# A nanobody against archaeal Cdc48

The starting design is a nanobody that sits with all three CDR loops against the strands and loops of its target, cell division control protein 48 (Cdc48), an AAA-family protein from Archaea.

Target sequence: GPMANSSVELRVSEAYPRDVGRKIVRIDRQTAARLGVEVGDFVKVSKGDRSVVAVVWPLRPDDEGRGIIRMDGYLRAALGVTVGDTVTVEKAE

Starting nanobody: QLQLVESGGGLVQAGGSMRLSCAASRNISDDIMGWHRQAPGKQRELVAKIYDDVTVYADSVKGRFTISRDNTKNTVYLQMNSLKVEDTAVYYCAAIDLNTIQTYWGQGTQVTVSS

Computed backbone of the complex, before any changes:
């Protein structure tokens, strides 16, 4: 596919309970397509000068189109963000 | 570390079925598990992944292959139905450790589909 020079800004939400303690983030399928990532790929999530790498997995259908990224408290702490903050997401190697 | 051992491969006629197994050396319920394959002269490609209740399949296998797991046996399976000659490849089990973001691979098992 095209070499997308893309990143997206997404609003941080709490992780689903099953994901807590894991380096996994959830974005909707439309956002994954925009980023040129497939489910299970790595993404870099950034806020300011902090960043983390996580595996991307799909949001449940009820969360599609909300412009959110779900991540647990450990990932939020590593980025210095709280629920409601905006982060930048891009494909990682 | 994590060791993965595939089994169940072999020779099968086109249109037939085969189930591959992948035994893990530790509990894998919290890992992303998957199957990849590599045909001669081609790059390794994704076949299927599973985590939580979500599965992902390559377009070429949708409707024919099913990935599943048995948490009590630390084992992941690939049920392959309606096999085609094009499915001939070495099949590899893979695990992504979600704590370290490392991928572990098995040694592979050969699947050969004859016409």
């Amino acid at each position: 596919g095209p070499m997308a020079n893309s990143s997206v800004e997404l609003r941080v939400s709490e992780a689903y309970p099953r994901d807590v303690g894991r380096k996994i983030v959830r974005i909707d399928r439309q956002t994954a397509a925009r980023l040129g990532v497939e489910v299970g790929d790595f993404v870099k999530v950034s806020k300011g000068d902090r960043s983390v790498v996580a595996v991307v997995w799909p949001l449940r259908p009820d969360d599609e189109g909300r412009g959110i990224i779900r991540m647990d408290g450990y990932l939020r702490a590593a980025l210095g963000v709280t629920v409601g903050d905006t982060v930048t997401v891009e494909k990682a190697e | 570390q994590l060791q993965l051992v595939e089994s169940g491969g072999g020779l099968v006629q086109a249109g037939g079925s085969m189930r591959l197994s992948c035994a893990a050396s530790r509990n894998i319920s919290d890992d992303i598990m998957g199957w990849h394959r590599q045909a001669p002269g081609k790059q390794r490609e994704l076949v299927a992944k599973i985590y939580d209740d979500v599965t992902v399949y390559a377009d070429s296998v949708k409707g024919r292959f099913t990935i599943s797991r048995d948490n009590t046996k630390n084992t992941v399976y690939l049920q392959m139905n309606s096999l085609k000659v094009e499915d001939t490849a070495v099949y590899y089990c893979a695990a992504i450790d979600l704590n370290t973001i490392q991928t572990y691979w098995g040694q592979g098992t050969q699947v050969t589909v004859s016409s």

Numbering is sequential along each chain, not by an antibody scheme. The binder's Ile32, Tyr51, Leu98 and Ile101 cover a hydrophobic patch formed by the target's Ile24, Phe42, Val55 and Trp57. Beside it, the binder's Asp30 and Asp52 pair with target arginines. All structures and outcomes here come from computation, not experiment. Each candidate is compared with the reference, meaning the best design so far.

## CDR1 beside the target's arginines

Does changing the binder's aspartate 30 to isoleucine hurt binding? No, it is predicted to help greatly, and this candidate becomes the reference. Asp30 lies against the target's Arg22 in a salt bridge, whereas Ile30 hydrogen-bonds to that arginine through its backbone. The binder shifts, and its Tyr51 leaves the target's Asp19 and Ile24 for Val39 and Pro58, while its Asp52 takes over the pairing with Arg22. The benefit may come from this new seating more than from the isoleucine's own contact.

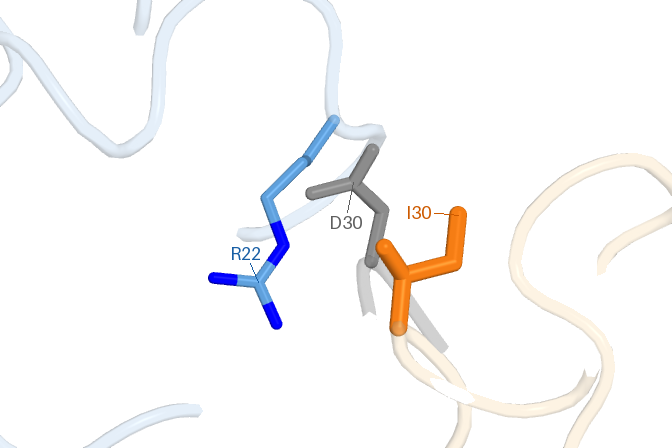
Aspartate 30 to isoleucine, with the old side chain in gray, the new one in orange and the target's Arg22 in blue. In every panel, a dashed line is a polar contact in that particular model; some don't hold up in repeat predictions, and the text doesn't count them.

## CDR2 and CDR1 around the target's Val39 and Trp57

Imagine a candidate that differs from the reference only by tyrosine 51 to histidine. How would its affinity compare? It is predicted to be far lower. Tyr51 rests against the target's Val39, Trp57 and Pro58, but with histidine the binder cannot be placed reliably. The smaller, more polar ring probably covers this nonpolar surface poorly.

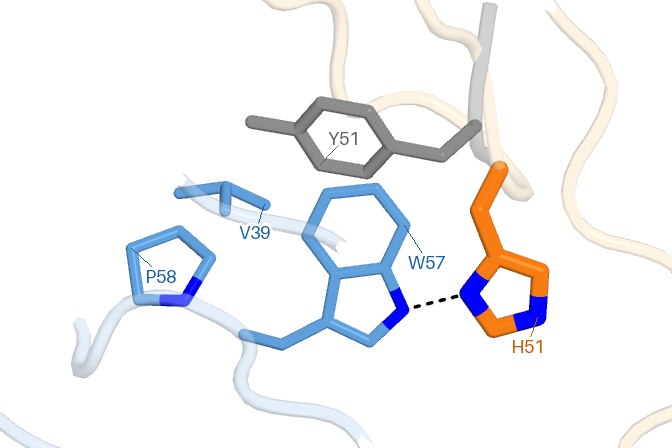
Tyrosine 51 to histidine, beside the target's Val39, Trp57 and Pro58.

Would dropping valine 56 to serine from the panel mean missing a better binder? No, predicted binding declines sharply. Val56 has no consistent target contact in the reference, while Ser56 touches the target's Val39. However, the binder moves, losing Ile30's hydrogen bond and Tyr51's contacts with the target's Val39 and Pro58. Valine, which favors strand conformations, may support the interface indirectly.

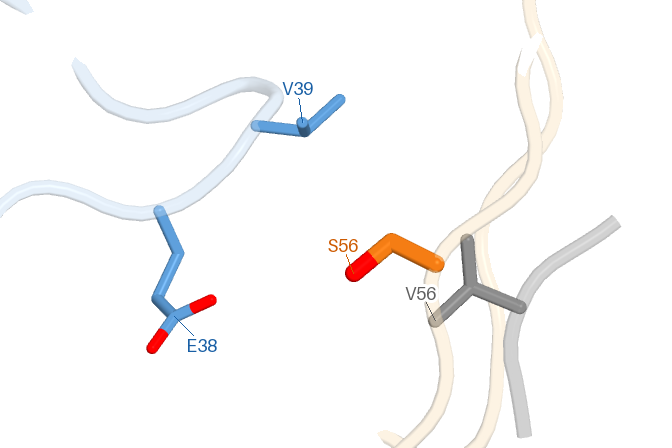
Valine 56 to serine, near the target's Glu38 and Val39.

Does lysine 49 to tryptophan hurt binding? Yes, modelled binding is weaker. Tryptophan keeps the hydrogen bond to the backbone of the target's Val39 and adds packing against Val39 and Trp57, but gives up lysine's salt bridge to the target's Glu38. The binder also shifts, so the added packing apparently cannot repay the lost charge pair and the disturbed fit.

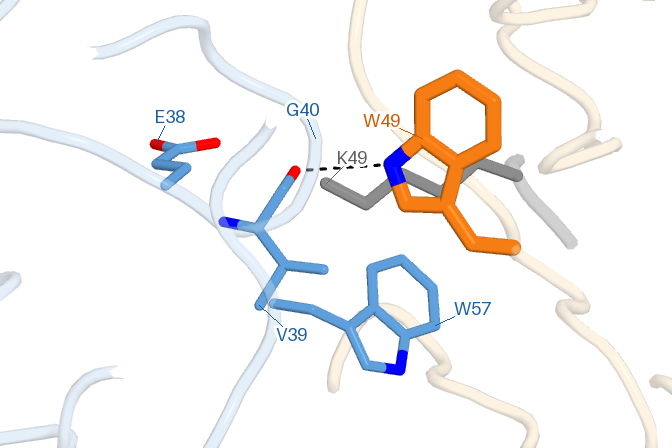
Lysine 49 to tryptophan, with the target's Glu38, Val39, Gly40 and Trp57.

Suppose the only change is tyrosine 51 to isoleucine. How would affinity compare? It is expected to be far below the reference's. No dependable bound arrangement emerges to replace tyrosine's fit against the target's Val39, Trp57 and Pro58. Hydrophobicity alone seems insufficient here, perhaps because a short, branched side chain lacks the ring's reach.

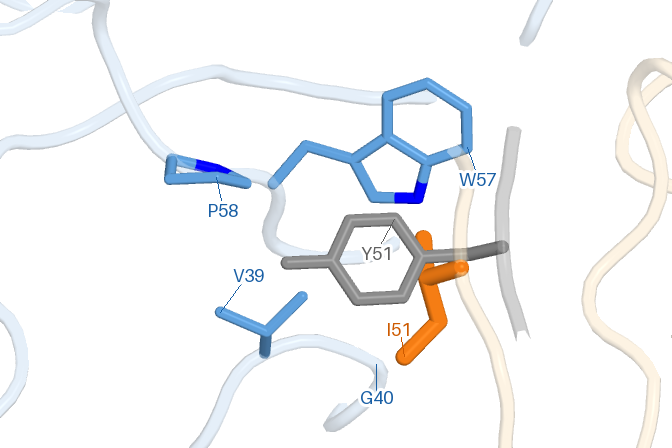
Tyrosine 51 to isoleucine, with the target's Val39, Gly40, Trp57 and Pro58.

Would leaving out isoleucine 32 to leucine mean missing a better binder? Yes, it is predicted to bind better, and it is carried forward. Both side chains lie against the target's Val39 and Trp57, and the binder's Asp52 loses its packing against Trp57. These contacts do not explain the gain, though leucine's different branching may fit more comfortably.

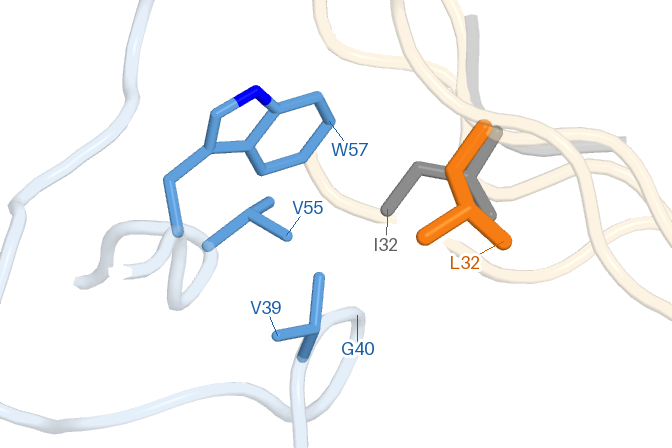
Isoleucine 32 to leucine, beside the target's Val39, Gly40, Val55 and Trp57.

Does tyrosine 51 to leucine hurt binding? Yes, the predicted loss is large. Leucine still reaches the target's Trp57 but not Val39 or Pro58, and the binder's Asp52 ends up near the like-charged target Asp19. Together with histidine and isoleucine, this suggests that the site needs tyrosine's long, broad aromatic side chain.

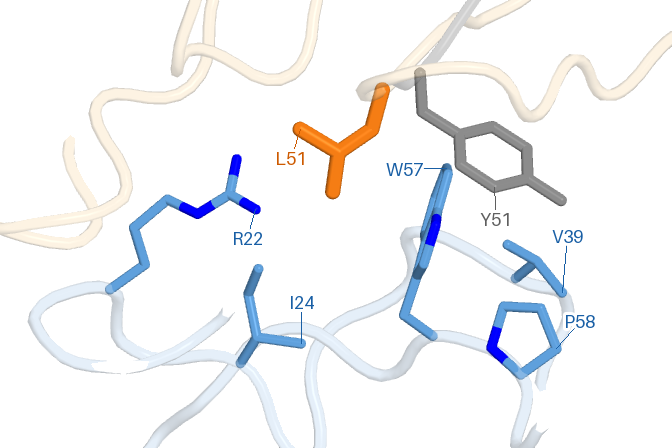
Tyrosine 51 to leucine, with the target's Arg22, Ile24, Val39, Trp57 and Pro58.

## CDR3 on the hydrophobic strands

Imagine the reference with just isoleucine 96 changed to valine. How would its affinity compare? Computed affinity is higher, and this candidate becomes the reference. Valine touches the target's Phe42 and Val55 just as isoleucine does, so the contacts offer no explanation. Trimming one carbon may ease a tight fit while keeping the surface nonpolar.

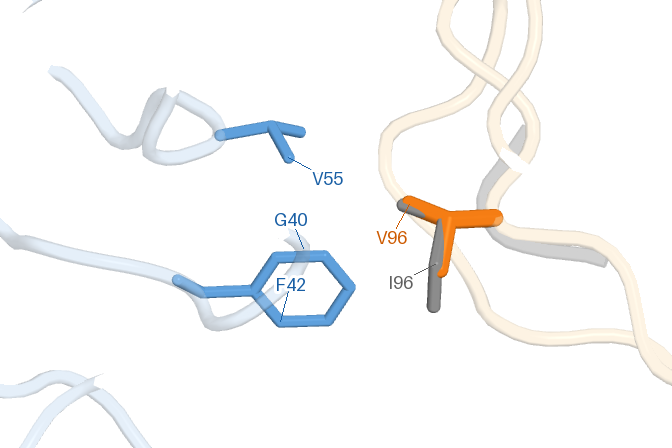
Isoleucine 96 to valine, near the target's Gly40, Phe42 and Val55.

Would skipping leucine 98 to aspartate mean overlooking a better binder? No, predicted binding falls steeply. Leu98 nestles among the target's Ile24, Val55 and Trp57, while the aspartate candidate finds no convincing placement. Burying a carboxylate there would probably strip away its water without supplying a good partner.

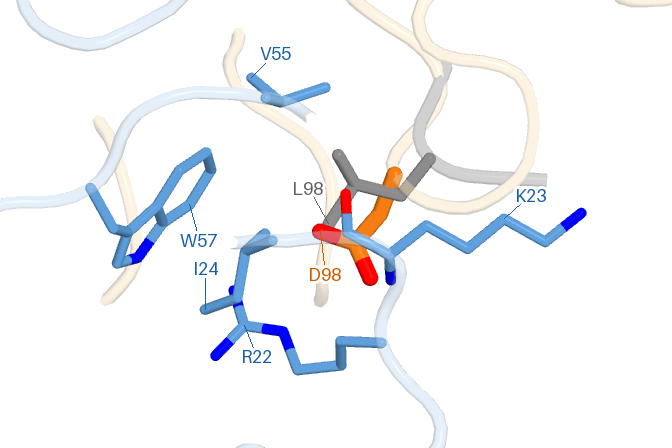
Leucine 98 to aspartate, laid onto the reference's pose, with the target's Ile24, Val55 and Trp57.

Does isoleucine 101 to methionine hurt binding? Yes, modelled binding is much weaker. Methionine keeps isoleucine's contacts with the target's Lys23, Phe42 and Val55 and also reaches Ala54. Yet the binder shifts, taking its Leu32 and Tyr51 off the target's Val39 and breaking Lys49's salt bridge. The longer side chain seems to gain a local contact at the expense of distant ones.

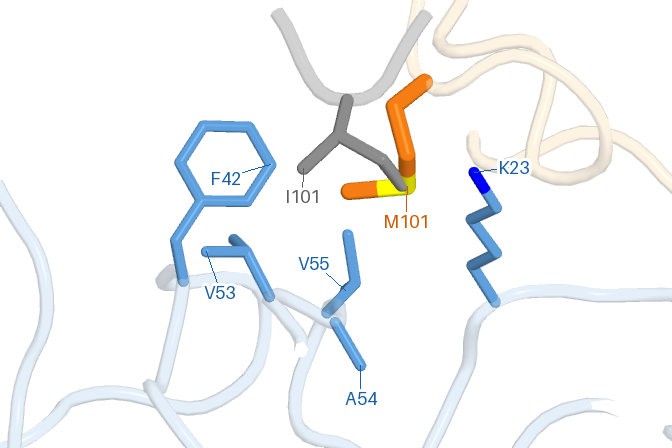
Isoleucine 101 to methionine, with the target's Lys23, Phe42, Val53, Ala54 and Val55.

## CDR1 between the target's Arg22 and Gly40

Picture a candidate differing only by leucine 32 to phenylalanine. How would its affinity compare? It is predicted to be much lower. The ring retains leucine's contacts with the target's Val39 and Trp57 and adds Gly40, but the binder's Ile30 loses its hydrogen bond to the target's Arg22. The extra bulk may push CDR1 out of position.

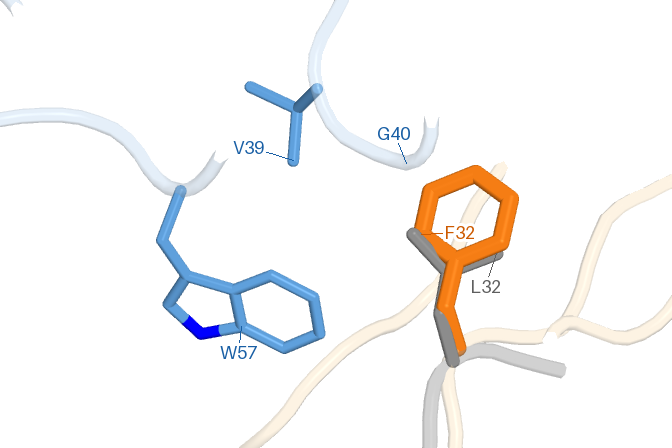
Leucine 32 to phenylalanine, beside the target's Val39, Gly40 and Trp57.

Would dropping isoleucine 30 to aspartate, a return to the starting residue, mean missing a better binder? No, computed binding is far weaker. In place of the backbone hydrogen bond, aspartate forms salt bridges with the target's Arg18 and Arg22. The binder regains some starting contacts, but its Leu32 and Tyr51 leave the target's Val39 and its Lys49 parts from the target's Glu38. Attractive charge pairs can apparently accompany a poorer overall seating.

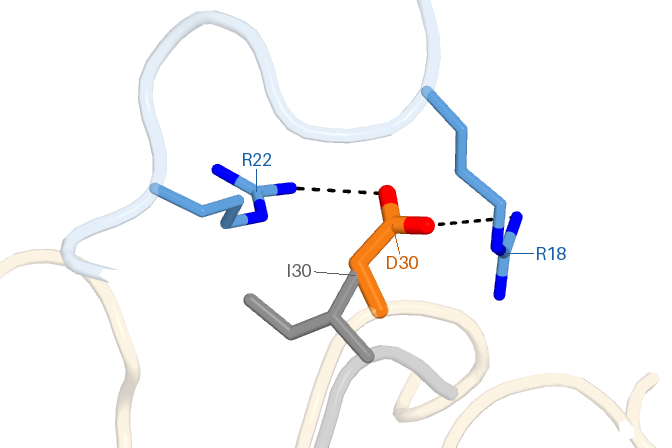
Isoleucine 30 to aspartate, near the target's Arg18 and Arg22.

Does leucine 32 to histidine hurt binding? Yes, it is predicted to hurt greatly. Histidine touches only the target's Gly40, abandoning Val39 and Trp57. The binder's Asp31 now engages the target's Arg22 and Trp57, while its Ile30 and Asp52 lose their bonds there. A polar ring seems ill suited to the nonpolar spot that leucine fills.

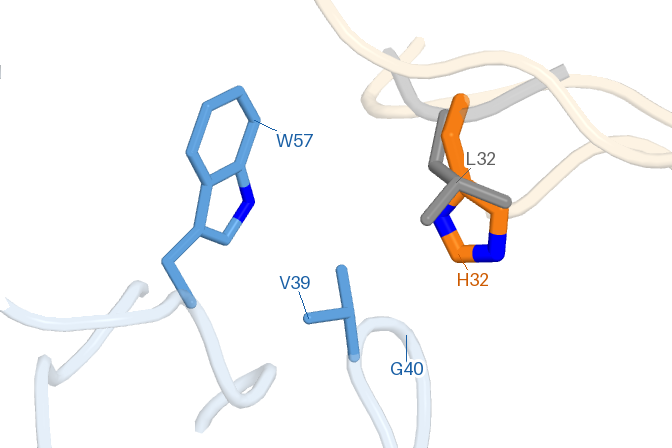
Leucine 32 to histidine, with the target's Val39, Gly40 and Trp57.

## The hydrophobic patch and its charged rim

Imagine changing only isoleucine 101 to tryptophan. How would affinity compare? It is expected to be far lower. Ile101 fits against the target's Lys23, Phe42 and Val55, whereas the tryptophan candidate yields no trustworthy complex. The double ring is probably too large for that space.

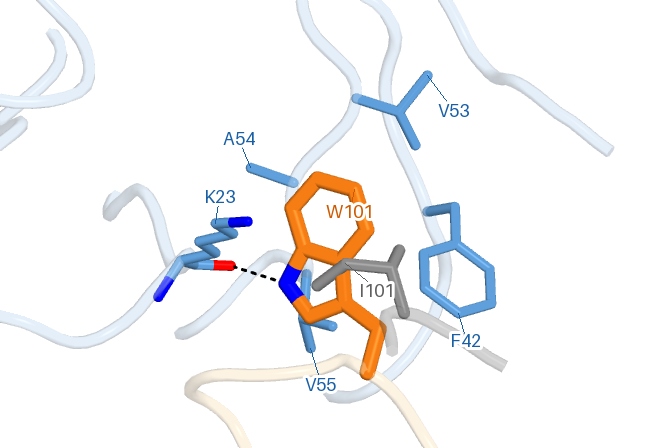
Isoleucine 101 to tryptophan, with the target's Lys23, Phe42, Val53, Ala54 and Val55.

Would omitting aspartate 52 to glutamate mean missing a better binder? No, predicted binding declines. Glutamate preserves the salt bridge to the target's Arg22 and the hydrogen bond to Trp57, and even adds a salt bridge to Arg26. The contacts do not account for the decline, although a longer, more flexible side chain may cost more to hold in place.

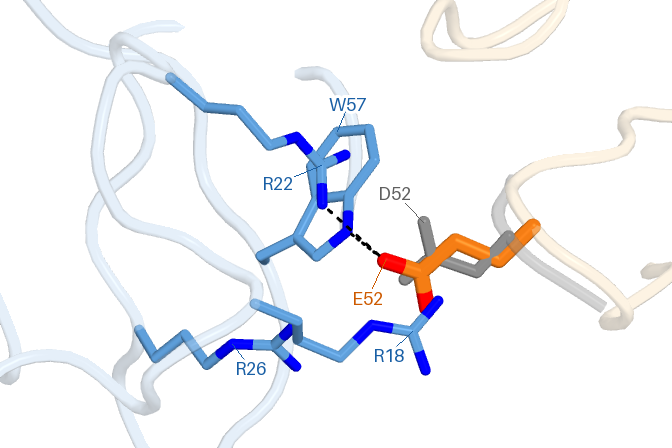
Aspartate 52 to glutamate, among the target's Arg18, Arg22, Arg26 and Trp57.

Does leucine 98 to lysine hurt binding? Yes, modelled binding is far weaker. Leucine covers the target's Ile24, Val55 and Trp57, but with lysine the binder's position is uncertain. The target's nearby Arg22 and Lys23 might repel it, but since aspartate also fares badly, the simpler inference is that this site disfavors either charge.

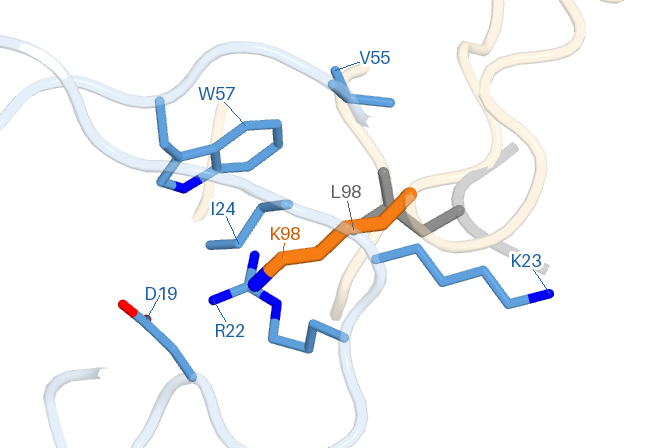
Leucine 98 to lysine, laid onto the reference's pose, with the target's Arg22, Lys23, Ile24, Val55 and Trp57.

Suppose a candidate differs only by isoleucine 30 to tyrosine. How would its affinity compare? Computed affinity is much lower. Tyrosine trades the backbone hydrogen bond for packing against the target's Arg18 and Arg22, and the binder shifts, losing contacts with the target's Glu38 and Val39. Aspartate does much the same, suggesting that side chains which engage these arginines from position 30 encourage the poorer seating.

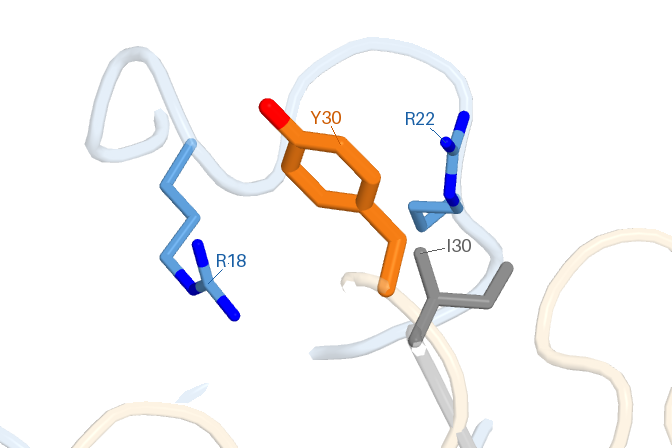
Isoleucine 30 to tyrosine, beside the target's Arg18 and Arg22.

Would leaving isoleucine 101 to leucine off the panel mean missing a better binder? No, predicted binding drops sharply. Leucine keeps the target's Lys23 and Phe42 but touches Val53 instead of Val55. The binder moves, losing Ile30's hydrogen bond, Lys49's salt bridge and Leu32's contact with the target's Val39. Since leucine and isoleucine are the same size, shape appears to be decisive.

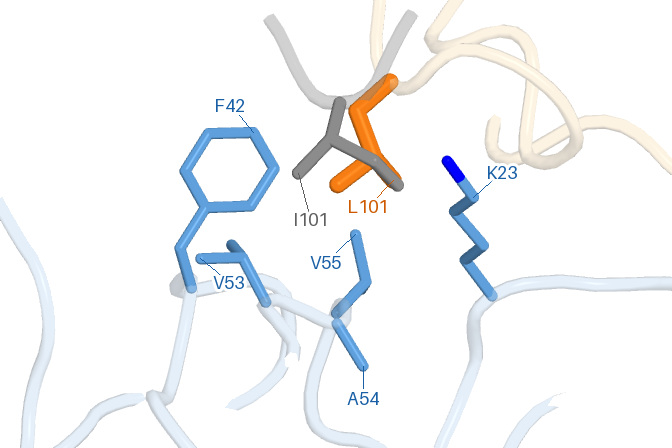
Isoleucine 101 to leucine, with the target's Lys23, Phe42, Val53, Ala54 and Val55.

## The whole interface

The best design combines aspartate 30 to isoleucine, isoleucine 32 to leucine and isoleucine 96 to valine. It is predicted to bind far better than the starting nanobody, and its interface is modelled with confidence.

Final sequence: QLQLVESGGGLVQAGGSMRLSCAASRNISIDLMGWHRQAPGKQRELVAKIYDDVTVYADSVKGRFTISRDNTKNTVYLQMNSLKVEDTAVYYCAAVDLNTIQTYWGQGTQVTVSS

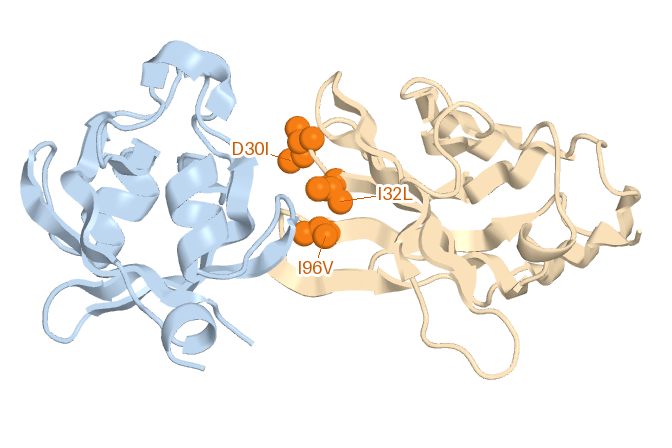
The final complex, with the target in pale blue, the binder in pale orange and the changed side chains at positions 30, 32 and 96 as orange spheres.

The predictions favor a closely fitted nonpolar core. The binder's Leu32 and aromatic Tyr51 cover the target's Val39 and Trp57, with the tyrosine extending to Pro58. In CDR3, a small Val96, an uncharged Leu98 and a beta-branched Ile101 gather around the target's Val55.

At the rim, they favor a positive Lys49 facing the target's Glu38 and a short, negative Asp52 facing its Arg22 and Trp57. The backbones of the binder's Ile30 and Asn99 hydrogen-bond to the target's Arg22 and Lys23, respectively. Valine is preferred to serine at binder position 56 despite making no lasting contact.

The predictions argue against aspartate or tyrosine at 30, rings at 32, tryptophan at 49, smaller side chains at 51, a longer acid at 52, charge at 98, and longer, bulkier or differently branched residues at 101. On this target, an extra local contact appears to be worth less than keeping the whole binder well seated.